Engineer: The target is a DUF4926 domain-containing protein from Cyanobacteriota, and the binder is a minibinder of 68 residues. Here are the two sequences.

Target: MTQVSLFQWVELKHDVPNTPVKAGYQGVVLDYLNPTKTQKEPGYILEVFQDGETLDVVSVPISWVKPLSQIWGSTESASKQTA

Starting binder: MSELEMKESIVAALERLLRDNFGVNADNVTKEPEFPPFDGDPIGNPEFEMQKMLRIVARLRREIAALQ

Predicted structure:
């Protein structure tokens, strides 16, 4: 089981409505969201990137992301993983 | 990238998005703002995104100051 950490990379499974973020885009987790009265699924706040630049910051349920193994700031691990 | 460099990069991105998307100047935000509990659906909700960005900026600036 891999638990998603703060600053861990994730990939979006769905387009995020009212934002430019699309399925397949990648981002990092900035915060956790607890369930509320109106949103029962816990969630993440993500900084999403496009072409190496920050595209948007979005809130999504945890089921909308696929965890990646890299932590932002650990570029050496990410490079070796893509080889 | 160091923890300091990572957090500074995140703050810079949040400041840009707050300015560009909401017209909000967050240049000196260091205390988390108090907002009423959010009642709506947070997914793709600009007011919720703005509120959370301000909270994260305040938190990260405090963490950056502690590293220096």

How does the starting design sit?

Analyst: It uses two helices and the loop between them. Helix 1 of the binder places Met6 and Ile10 on the target's Phe7, and Leu17 on Asp56 and Val57. The loop runs past target residues Thr38 and Gln39, and its Ile43 reaches Pro17, Pro61 and Trp64. Helix 2 crosses the target's strands, with Phe48 on Leu33 and Ser59, Ile56 on Leu30, Asp31 and Ile45, and Arg55 in a salt bridge with Asp31. Structures and effects alike are what a prediction model expects, not measurements, and real binding may differ.

Engineer: Take the mutant Gly44→Asp/Ile56→Val, one replacement in the binder's loop and one in helix 2. What happens?

Analyst: It is predicted to weaken binding, so the parent sequence stays. In the parent, Gly44 makes a backbone hydrogen bond to the target's Asn18, and Ile56 packs on Leu30, Asp31 and Ile45. The mutant has no reliable predicted placement, so its new contacts can't be read. Valine's smaller side chain may fill the greasy site less well, but the pair doesn't show which replacement matters.

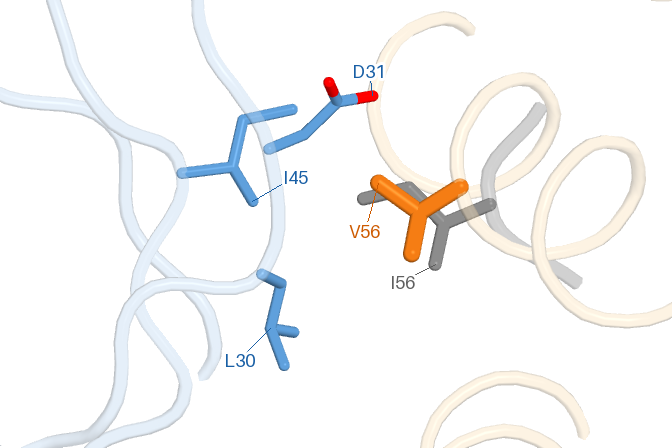
Ile56→Val, with the old side chain in gray, the new one in orange and target residues Leu30, Asp31 and Ile45 in blue. These views use one predicted model apiece and draw its polar contacts as dashes; the text follows the consensus of the predictions, so the two can differ.

Engineer: Next is Leu14→Pro, in the middle of helix 1.

Analyst: This replacement is expected to reduce affinity severely, and it is not kept. Leu14 packs on the target's Val57 in the parent. The model finds no dependable pose for the mutant. The likely reason is that proline disrupts helices, and this one carries much of the interface.

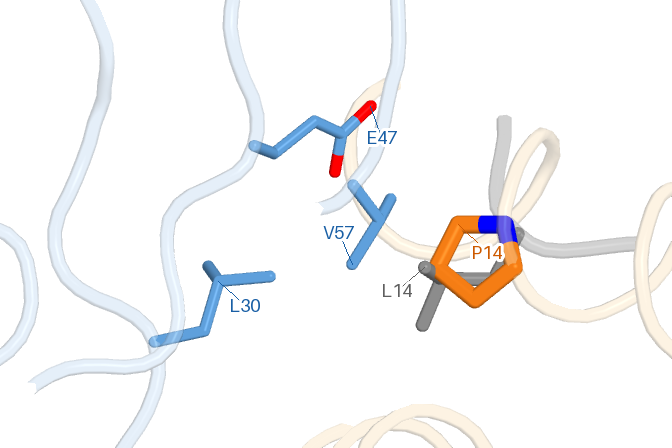
Leu14→Pro, shown with target residues Leu30, Glu47 and Val57.

Engineer: What about Ala13→Tyr, one position earlier in the same helix?

Analyst: Binding is predicted to weaken greatly, and the parent sequence stands. Ala13 is a small residue resting on the target's Thr54. With tyrosine there, the model no longer settles on a trusted pose. Perhaps the large ring has no room where the helix lies close to the target.

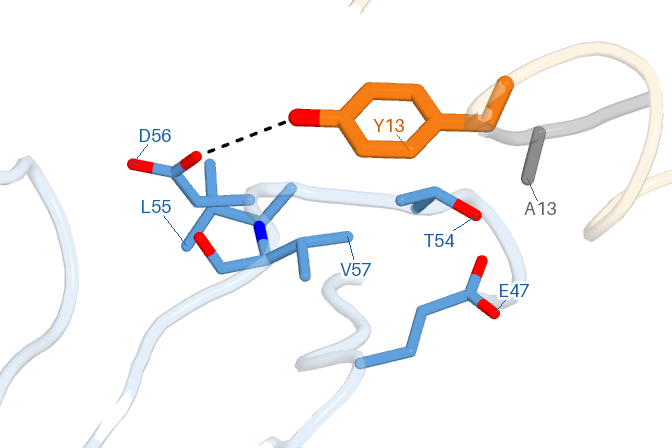
Ala13→Tyr, shown with target residues Glu47, Thr54, Leu55, Asp56 and Val57.

Engineer: Now a pair, Ile43→Leu/Arg59→Glu, in the loop and in helix 2.

Analyst: The mutant is expected to lose a great deal of affinity and is dropped. In the parent, Ile43 packs on the target's Pro17, Pro61 and Trp64, while Arg59 forms a salt bridge with Asp31 and a hydrogen bond to the backbone of Leu30. No new contacts can be read, because the predicted placement is unreliable. Glutamate would bring negative charge towards Asp31, a plausible source of trouble, though the leucine could contribute too.

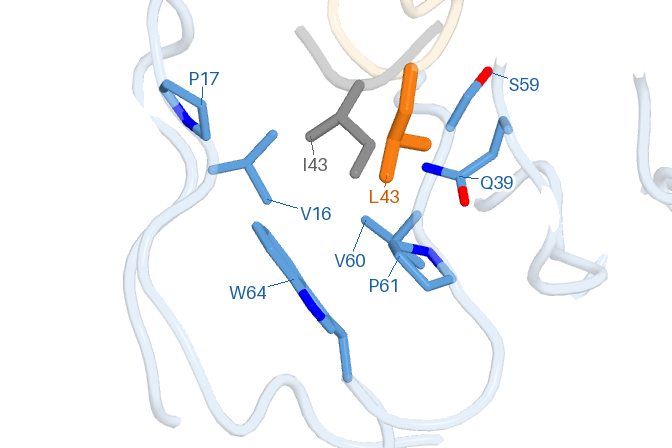
Ile43→Leu, with the mutant laid onto the earlier design's pose, near target residues Val16, Pro17, Gln39, Ser59, Val60, Pro61 and Trp64.

Engineer: Asp41→Glu keeps the charge and lengthens a loop side chain. Does that matter?

Analyst: It is predicted to weaken binding, so aspartate stays. Neither residue holds a steady contact with the target, and the neighboring Ile43 even gains packing on Val60. The contacts don't explain this result.

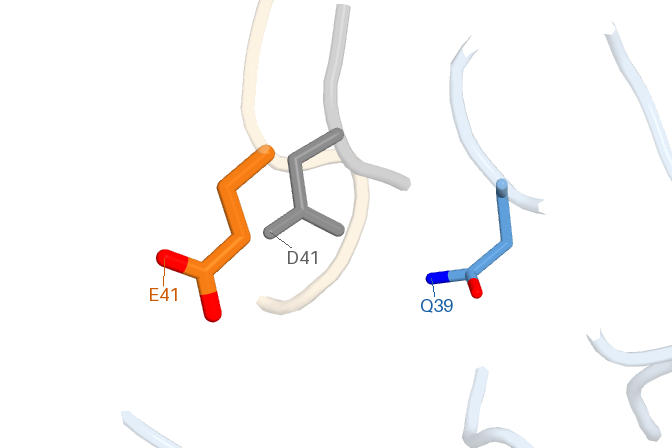
Asp41→Glu, shown with the target's Gln39.

Engineer: Glu49→Ile swaps a charged residue for a greasy one in helix 2.

Analyst: This one is predicted to strengthen binding, and Ile49 joins the parent sequence. The old glutamate packs on the target's Val58 but lies close to Asp56, another negative charge. Isoleucine packs on Val57, Val58 and Ser59. The gain probably comes from removing the like charge and covering a greasy strand with a greasy side chain.

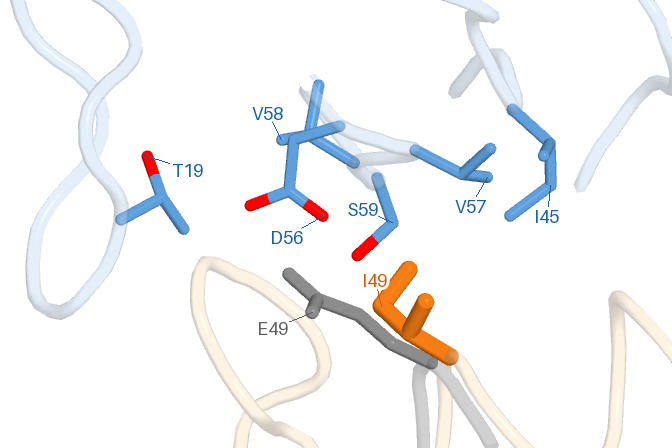
Glu49→Ile, shown with target residues Thr19, Ile45, Asp56, Val57, Val58 and Ser59.

Engineer: With Ile49 in place, Pro42→Tyr puts an aromatic residue in the loop.

Analyst: It is expected to enhance affinity, and Tyr42 is carried forward. The binder's Pro42 packs only on Gln39 and makes a backbone hydrogen bond to Ser59. Tyr42 keeps that bond and packs on Leu33, Gln39, Gly43, Ser59, Val60 and Pro61. Its side chain also hydrogen-bonds to the backbone of the target's Glu41, Pro42 and Gly43. Nearby, Asp39 now packs on Lys37, Gly40 makes a backbone hydrogen bond to Thr36, and Asp41 hydrogen-bonds to Gln39. Tyrosine seems to suit this site because it is both broad and able to hydrogen-bond.

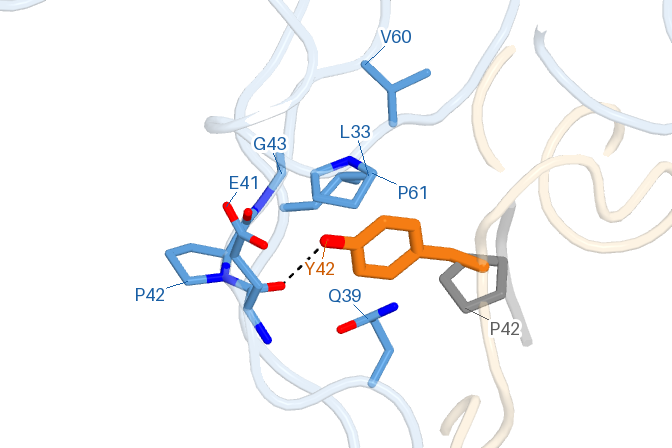
Pro42→Tyr, shown with target residues Leu33, Gln39, Glu41, Pro42, Gly43, Val60 and Pro61.

Engineer: Then Lys52→Gln/Ile56→Leu, both in helix 2.

Analyst: The pair is predicted to strengthen binding, and both replacements enter the parent sequence. The contacts are mixed, however. Gln52 keeps Ile45 but loses Leu33, and Leu56 keeps Leu30 and Asp31 but loses Ile45. Elsewhere, Ile49 gains Ile45, Asp39 gains a backbone-to-backbone hydrogen bond with Thr38, and Leu14 loses Leu30. This tally doesn't clearly account for the gain, and the two replacements can't be credited separately.

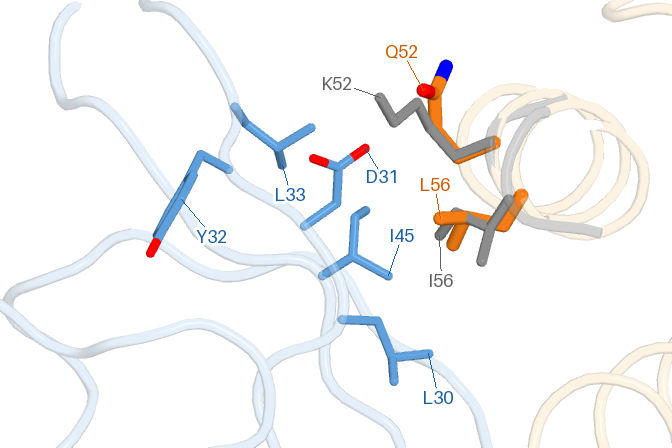
Lys52→Gln and Ile56→Leu, shown with target residues Leu30, Asp31, Tyr32, Leu33 and Ile45.

Engineer: Position 44 comes up again in Gly44→Tyr/Met53→Val.

Analyst: Affinity is expected to fall, and neither replacement is kept. Tyr44 packs on the target's Asn18 but no longer makes glycine's backbone hydrogen bond to it. Val53 still packs on Val57, as methionine does. Arg16 loses its hydrogen bond to the backbone of Thr54, while Asp39 gains a salt bridge with Lys37. A bulky side chain may fit poorly at position 44, but the pair leaves that unproven.

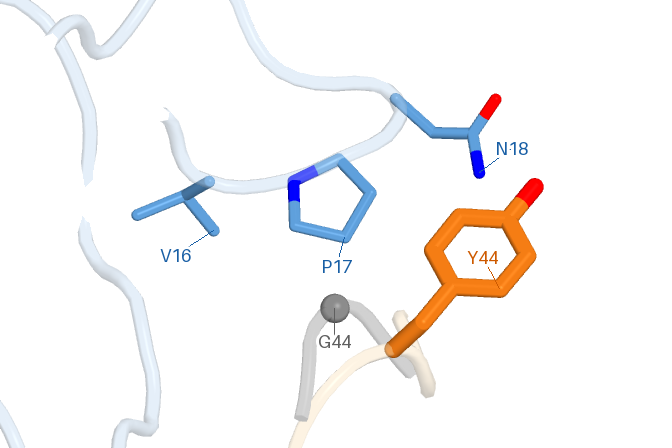
Gly44→Tyr, shown with target residues Val16, Pro17 and Asn18.

Engineer: Asp39→Ile replaces an acid in the loop with a greasy residue.

Analyst: It is predicted to weaken binding, and Asp39 remains. The aspartate packs on the target's Lys37 and has two backbone links to Thr38. Isoleucine keeps only one of those links and loses Lys37, although Gly40 picks up a backbone hydrogen bond to Thr38. An acid is probably the better neighbor for a positively charged lysine.

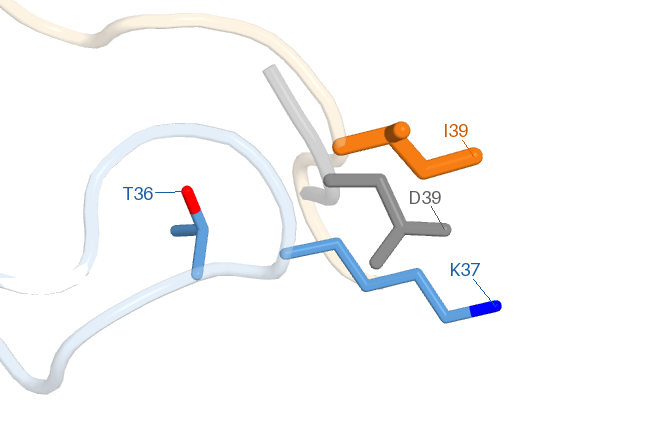
Asp39→Ile, shown with target residues Thr36 and Lys37.

Engineer: Two loop positions change in Asp41→Tyr/Gly44→Asn.

Analyst: This mutant is expected to reduce affinity, so the parent sequence is unchanged. Tyr41 still packs on the target's Gln39 but loses aspartate's hydrogen bond to it. Asn44 packs on Pro17 and Asn18 without glycine's backbone hydrogen bond. Ile43 also lets go of Pro17, and Asp39 loses its links to Thr38. The lost polar contacts may outweigh the added packing, with no way to divide the blame.

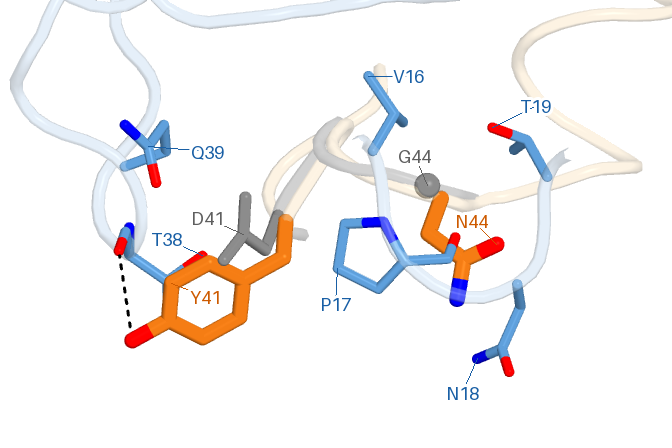
Asp41→Tyr and Gly44→Asn, shown with target residues Val16, Pro17, Asn18, Thr19, Thr38 and Gln39.

Engineer: Tyr42→Phe/Leu56→Ile removes a hydroxyl group and reshapes a greasy side chain.

Analyst: Binding is predicted to weaken, so Tyr42 and Leu56 stay. Phe42 retains all of tyrosine's packing and the backbone hydrogen bond to Ser59, but not the side-chain hydrogen bonds to the backbone of Glu41, Pro42 and Gly43. Ile56 actually gains Ile45, although Ile49 loses it. The missing hydroxyl is a reasonable suspect, but the second replacement keeps this from being a clean test.

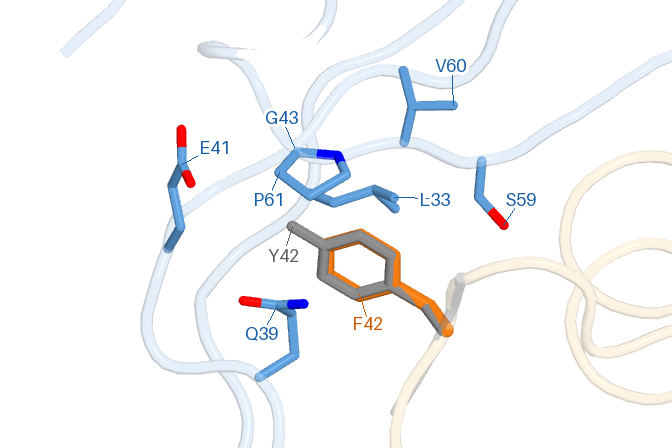
Tyr42→Phe, shown with target residues Leu33, Gln39, Glu41, Gly43, Ser59, Val60 and Pro61.

Engineer: Ser9→Arg/Arg59→Val adds a positive charge in helix 1 and removes one in helix 2.

Analyst: The pair is expected to enhance affinity, and both replacements are carried forward. Ser9 only grazes the target's Trp72, whereas Arg9 forms a salt bridge with Glu47 and packs on Phe49. Arg59 gives up its salt bridge with Asp31, and Val59 has no steady contact. Leu56 also gains Ile45. The new charge pairing at position 9 is the likelier benefit, though the pair doesn't isolate it.

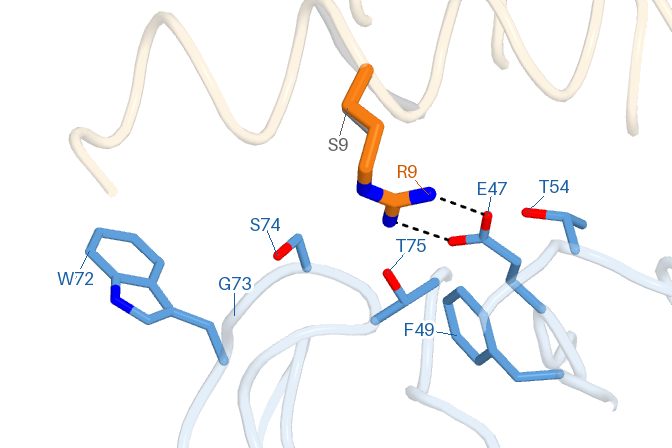
Ser9→Arg, shown with target residues Glu47, Phe49, Thr54, Trp72, Gly73, Ser74 and Thr75.

Engineer: Met6→Ser puts a small polar residue near the start of helix 1.

Analyst: It is predicted to weaken binding greatly, and methionine stays. Met6 packs on the target's Phe7 and Trp72, while Ser6 has no steady contact. The loss spreads: Lys7 leaves Phe7, and Arg9 loses both Glu47 and Phe49. New contacts, including an Arg16 salt bridge with Glu47, don't make up for it. Serine is probably too small and polar for this aromatic site.

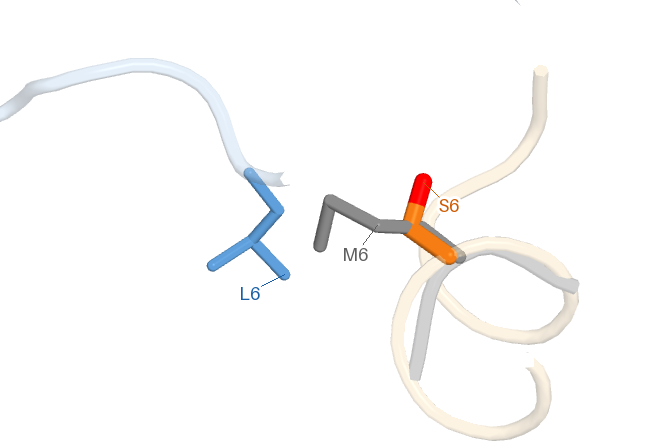
Met6→Ser, with the old binder laid onto the new pose, near the target's Leu6.

Engineer: And Met1→Pro/Gly40→Glu, at the binder's first residue and in the loop?

Analyst: Affinity is expected to drop, so neither replacement is adopted. Residue 1 touches the target only lightly either way. Glu40 keeps the backbone hydrogen bond to Thr36 and adds one to Thr38, while Asp39 loses its backbone-to-backbone link with Thr38. Such small changes don't really explain the result.

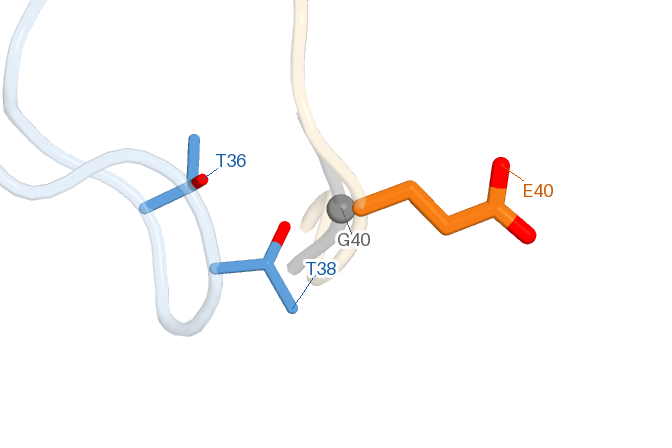
Gly40→Glu, shown with target residues Thr36 and Thr38.

Engineer: Leu14→Met returns to the middle of helix 1 with another greasy residue.

Analyst: Predicted binding is essentially unchanged, and the parent sequence keeps leucine. Both side chains make only light contact with the target's Leu30 and Val57. Their similar size and greasy character probably make them interchangeable here.

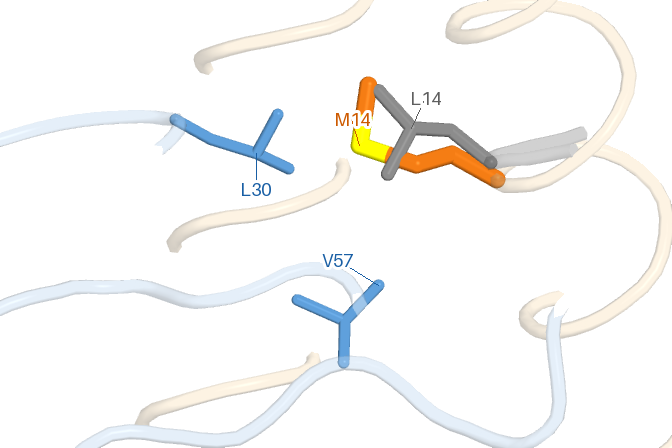
Leu14→Met, shown with target residues Leu30 and Val57.

Engineer: Tyr42→Asn changes the loop tyrosine alone.

Analyst: It is predicted to weaken binding, and Tyr42 stays. Asn42 keeps the backbone hydrogen bond to Ser59 but loses all the side-chain packing and the hydrogen bonds to the backbone of Glu41, Pro42 and Gly43. Contacts from Asp39, Gly40 and Asp41 thin out as well. Asparagine is likely too small to replace the aromatic ring.

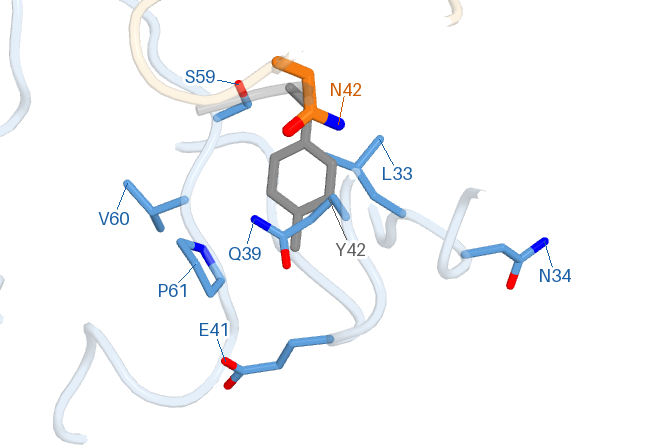
Tyr42→Asn, shown with target residues Leu33, Asn34, Gln39, Glu41, Ser59, Val60 and Pro61.

Engineer: Arg9→Glu/Leu17→Arg reverses one charge in helix 1 and adds another.

Analyst: The mutant is expected to bind less tightly, and it is set aside. Glu9 loses the salt bridge with Glu47 and the packing on Phe49. Arg17 keeps Asp56 and Val57, adding a salt bridge with Asp56 and a hydrogen bond to the backbone of Leu55. Ala13 and Arg16, however, both lose Thr54. Like charges at Glu9 and the target's Glu47 could explain the drop, but Arg17 may share in it.

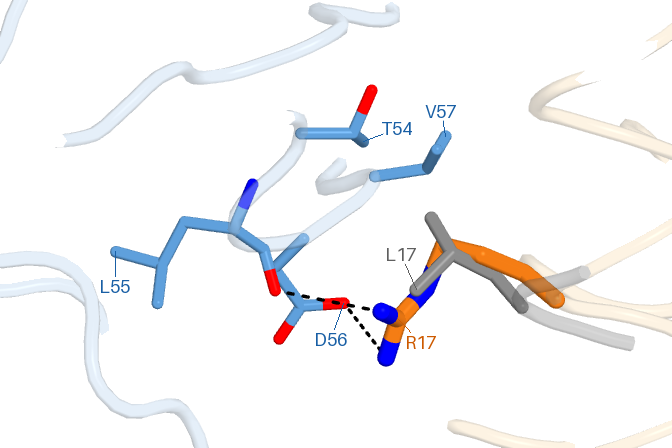
Leu17→Arg, shown with target residues Thr54, Leu55, Asp56 and Val57.

Engineer: Tyr42→Trp/Ile49→Leu swaps one aromatic for another and one greasy residue for another.

Analyst: Binding is predicted to weaken greatly, so the parent sequence is retained. Trp42 keeps tyrosine's packing and adds the target's Pro42, but loses the side-chain hydrogen bonds to the backbone. Leu49 still covers Val57 and Val58 but loses Ile45 and Ser59. Arg16 also loses its hydrogen bond to Thr54. The lost polar contacts may matter, but the contacts don't show why the drop is so large.

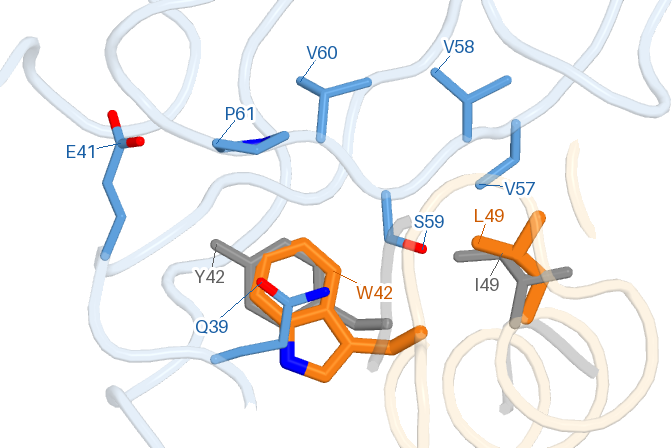
Tyr42→Trp and Ile49→Leu, shown with target residues Gln39, Glu41, Val57, Val58, Ser59, Val60 and Pro61.

Engineer: Which design ends up best?

Analyst: The parent sequence formed by Ser9→Arg/Arg59→Val. It also carries Pro42→Tyr, Glu49→Ile, Lys52→Gln and Ile56→Leu, and is predicted to bind far more strongly than the starting design.

Final binder: MSELEMKERIVAALERLLRDNFGVNADNVTKEPEFPPFDGDYIGNPEFIMQQMLRLVAVLRREIAALQ

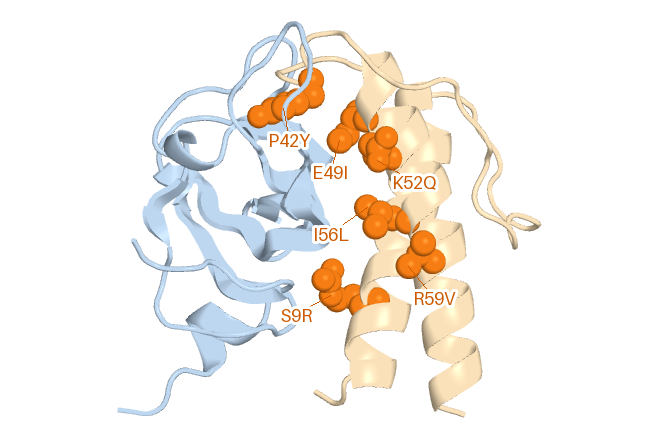
The whole final complex, with the target in pale blue, the binder in pale orange and the side chains that differ from the start as orange spheres.

Engineer: So what does this target want from a binder?

Analyst: The predictions favor a greasy helix 1 that stays intact. Met6 covers Phe7 and Trp72, and serine fails there. Position 14 accepts leucine or methionine but not proline, and position 13 favors a small alanine over tyrosine. At position 9, arginine looks suited to Glu47 and Phe49, though it was only ever changed alongside another residue.

In the loop, Tyr42 is the clearest asset. It offers a broad ring plus hydrogen bonds to the target's backbone, and proline and asparagine both do worse alone. Phenylalanine and tryptophan also appear in weaker mutants, but always with a second replacement. Aspartate is favored at position 39, beside Lys37, and at position 41, where even glutamate does worse. Gly44 is best left alone, since every mutant that changes it is weaker, though each carries another replacement.

In helix 2, position 49 favors isoleucine over glutamate, next to Val57, Val58 and the negative Asp56. Position 56 needs a greasy side chain. Leucine is in the best design, but its advantage over isoleucine isn't isolated. Position 59 can apparently do without its salt bridge, while glutamate there is a risk near Asp31. Broadly, the things to avoid are negative charge near Asp31, Glu47 or Asp56, a broken helix 1, and small polar residues where Met6 and Tyr42 sit.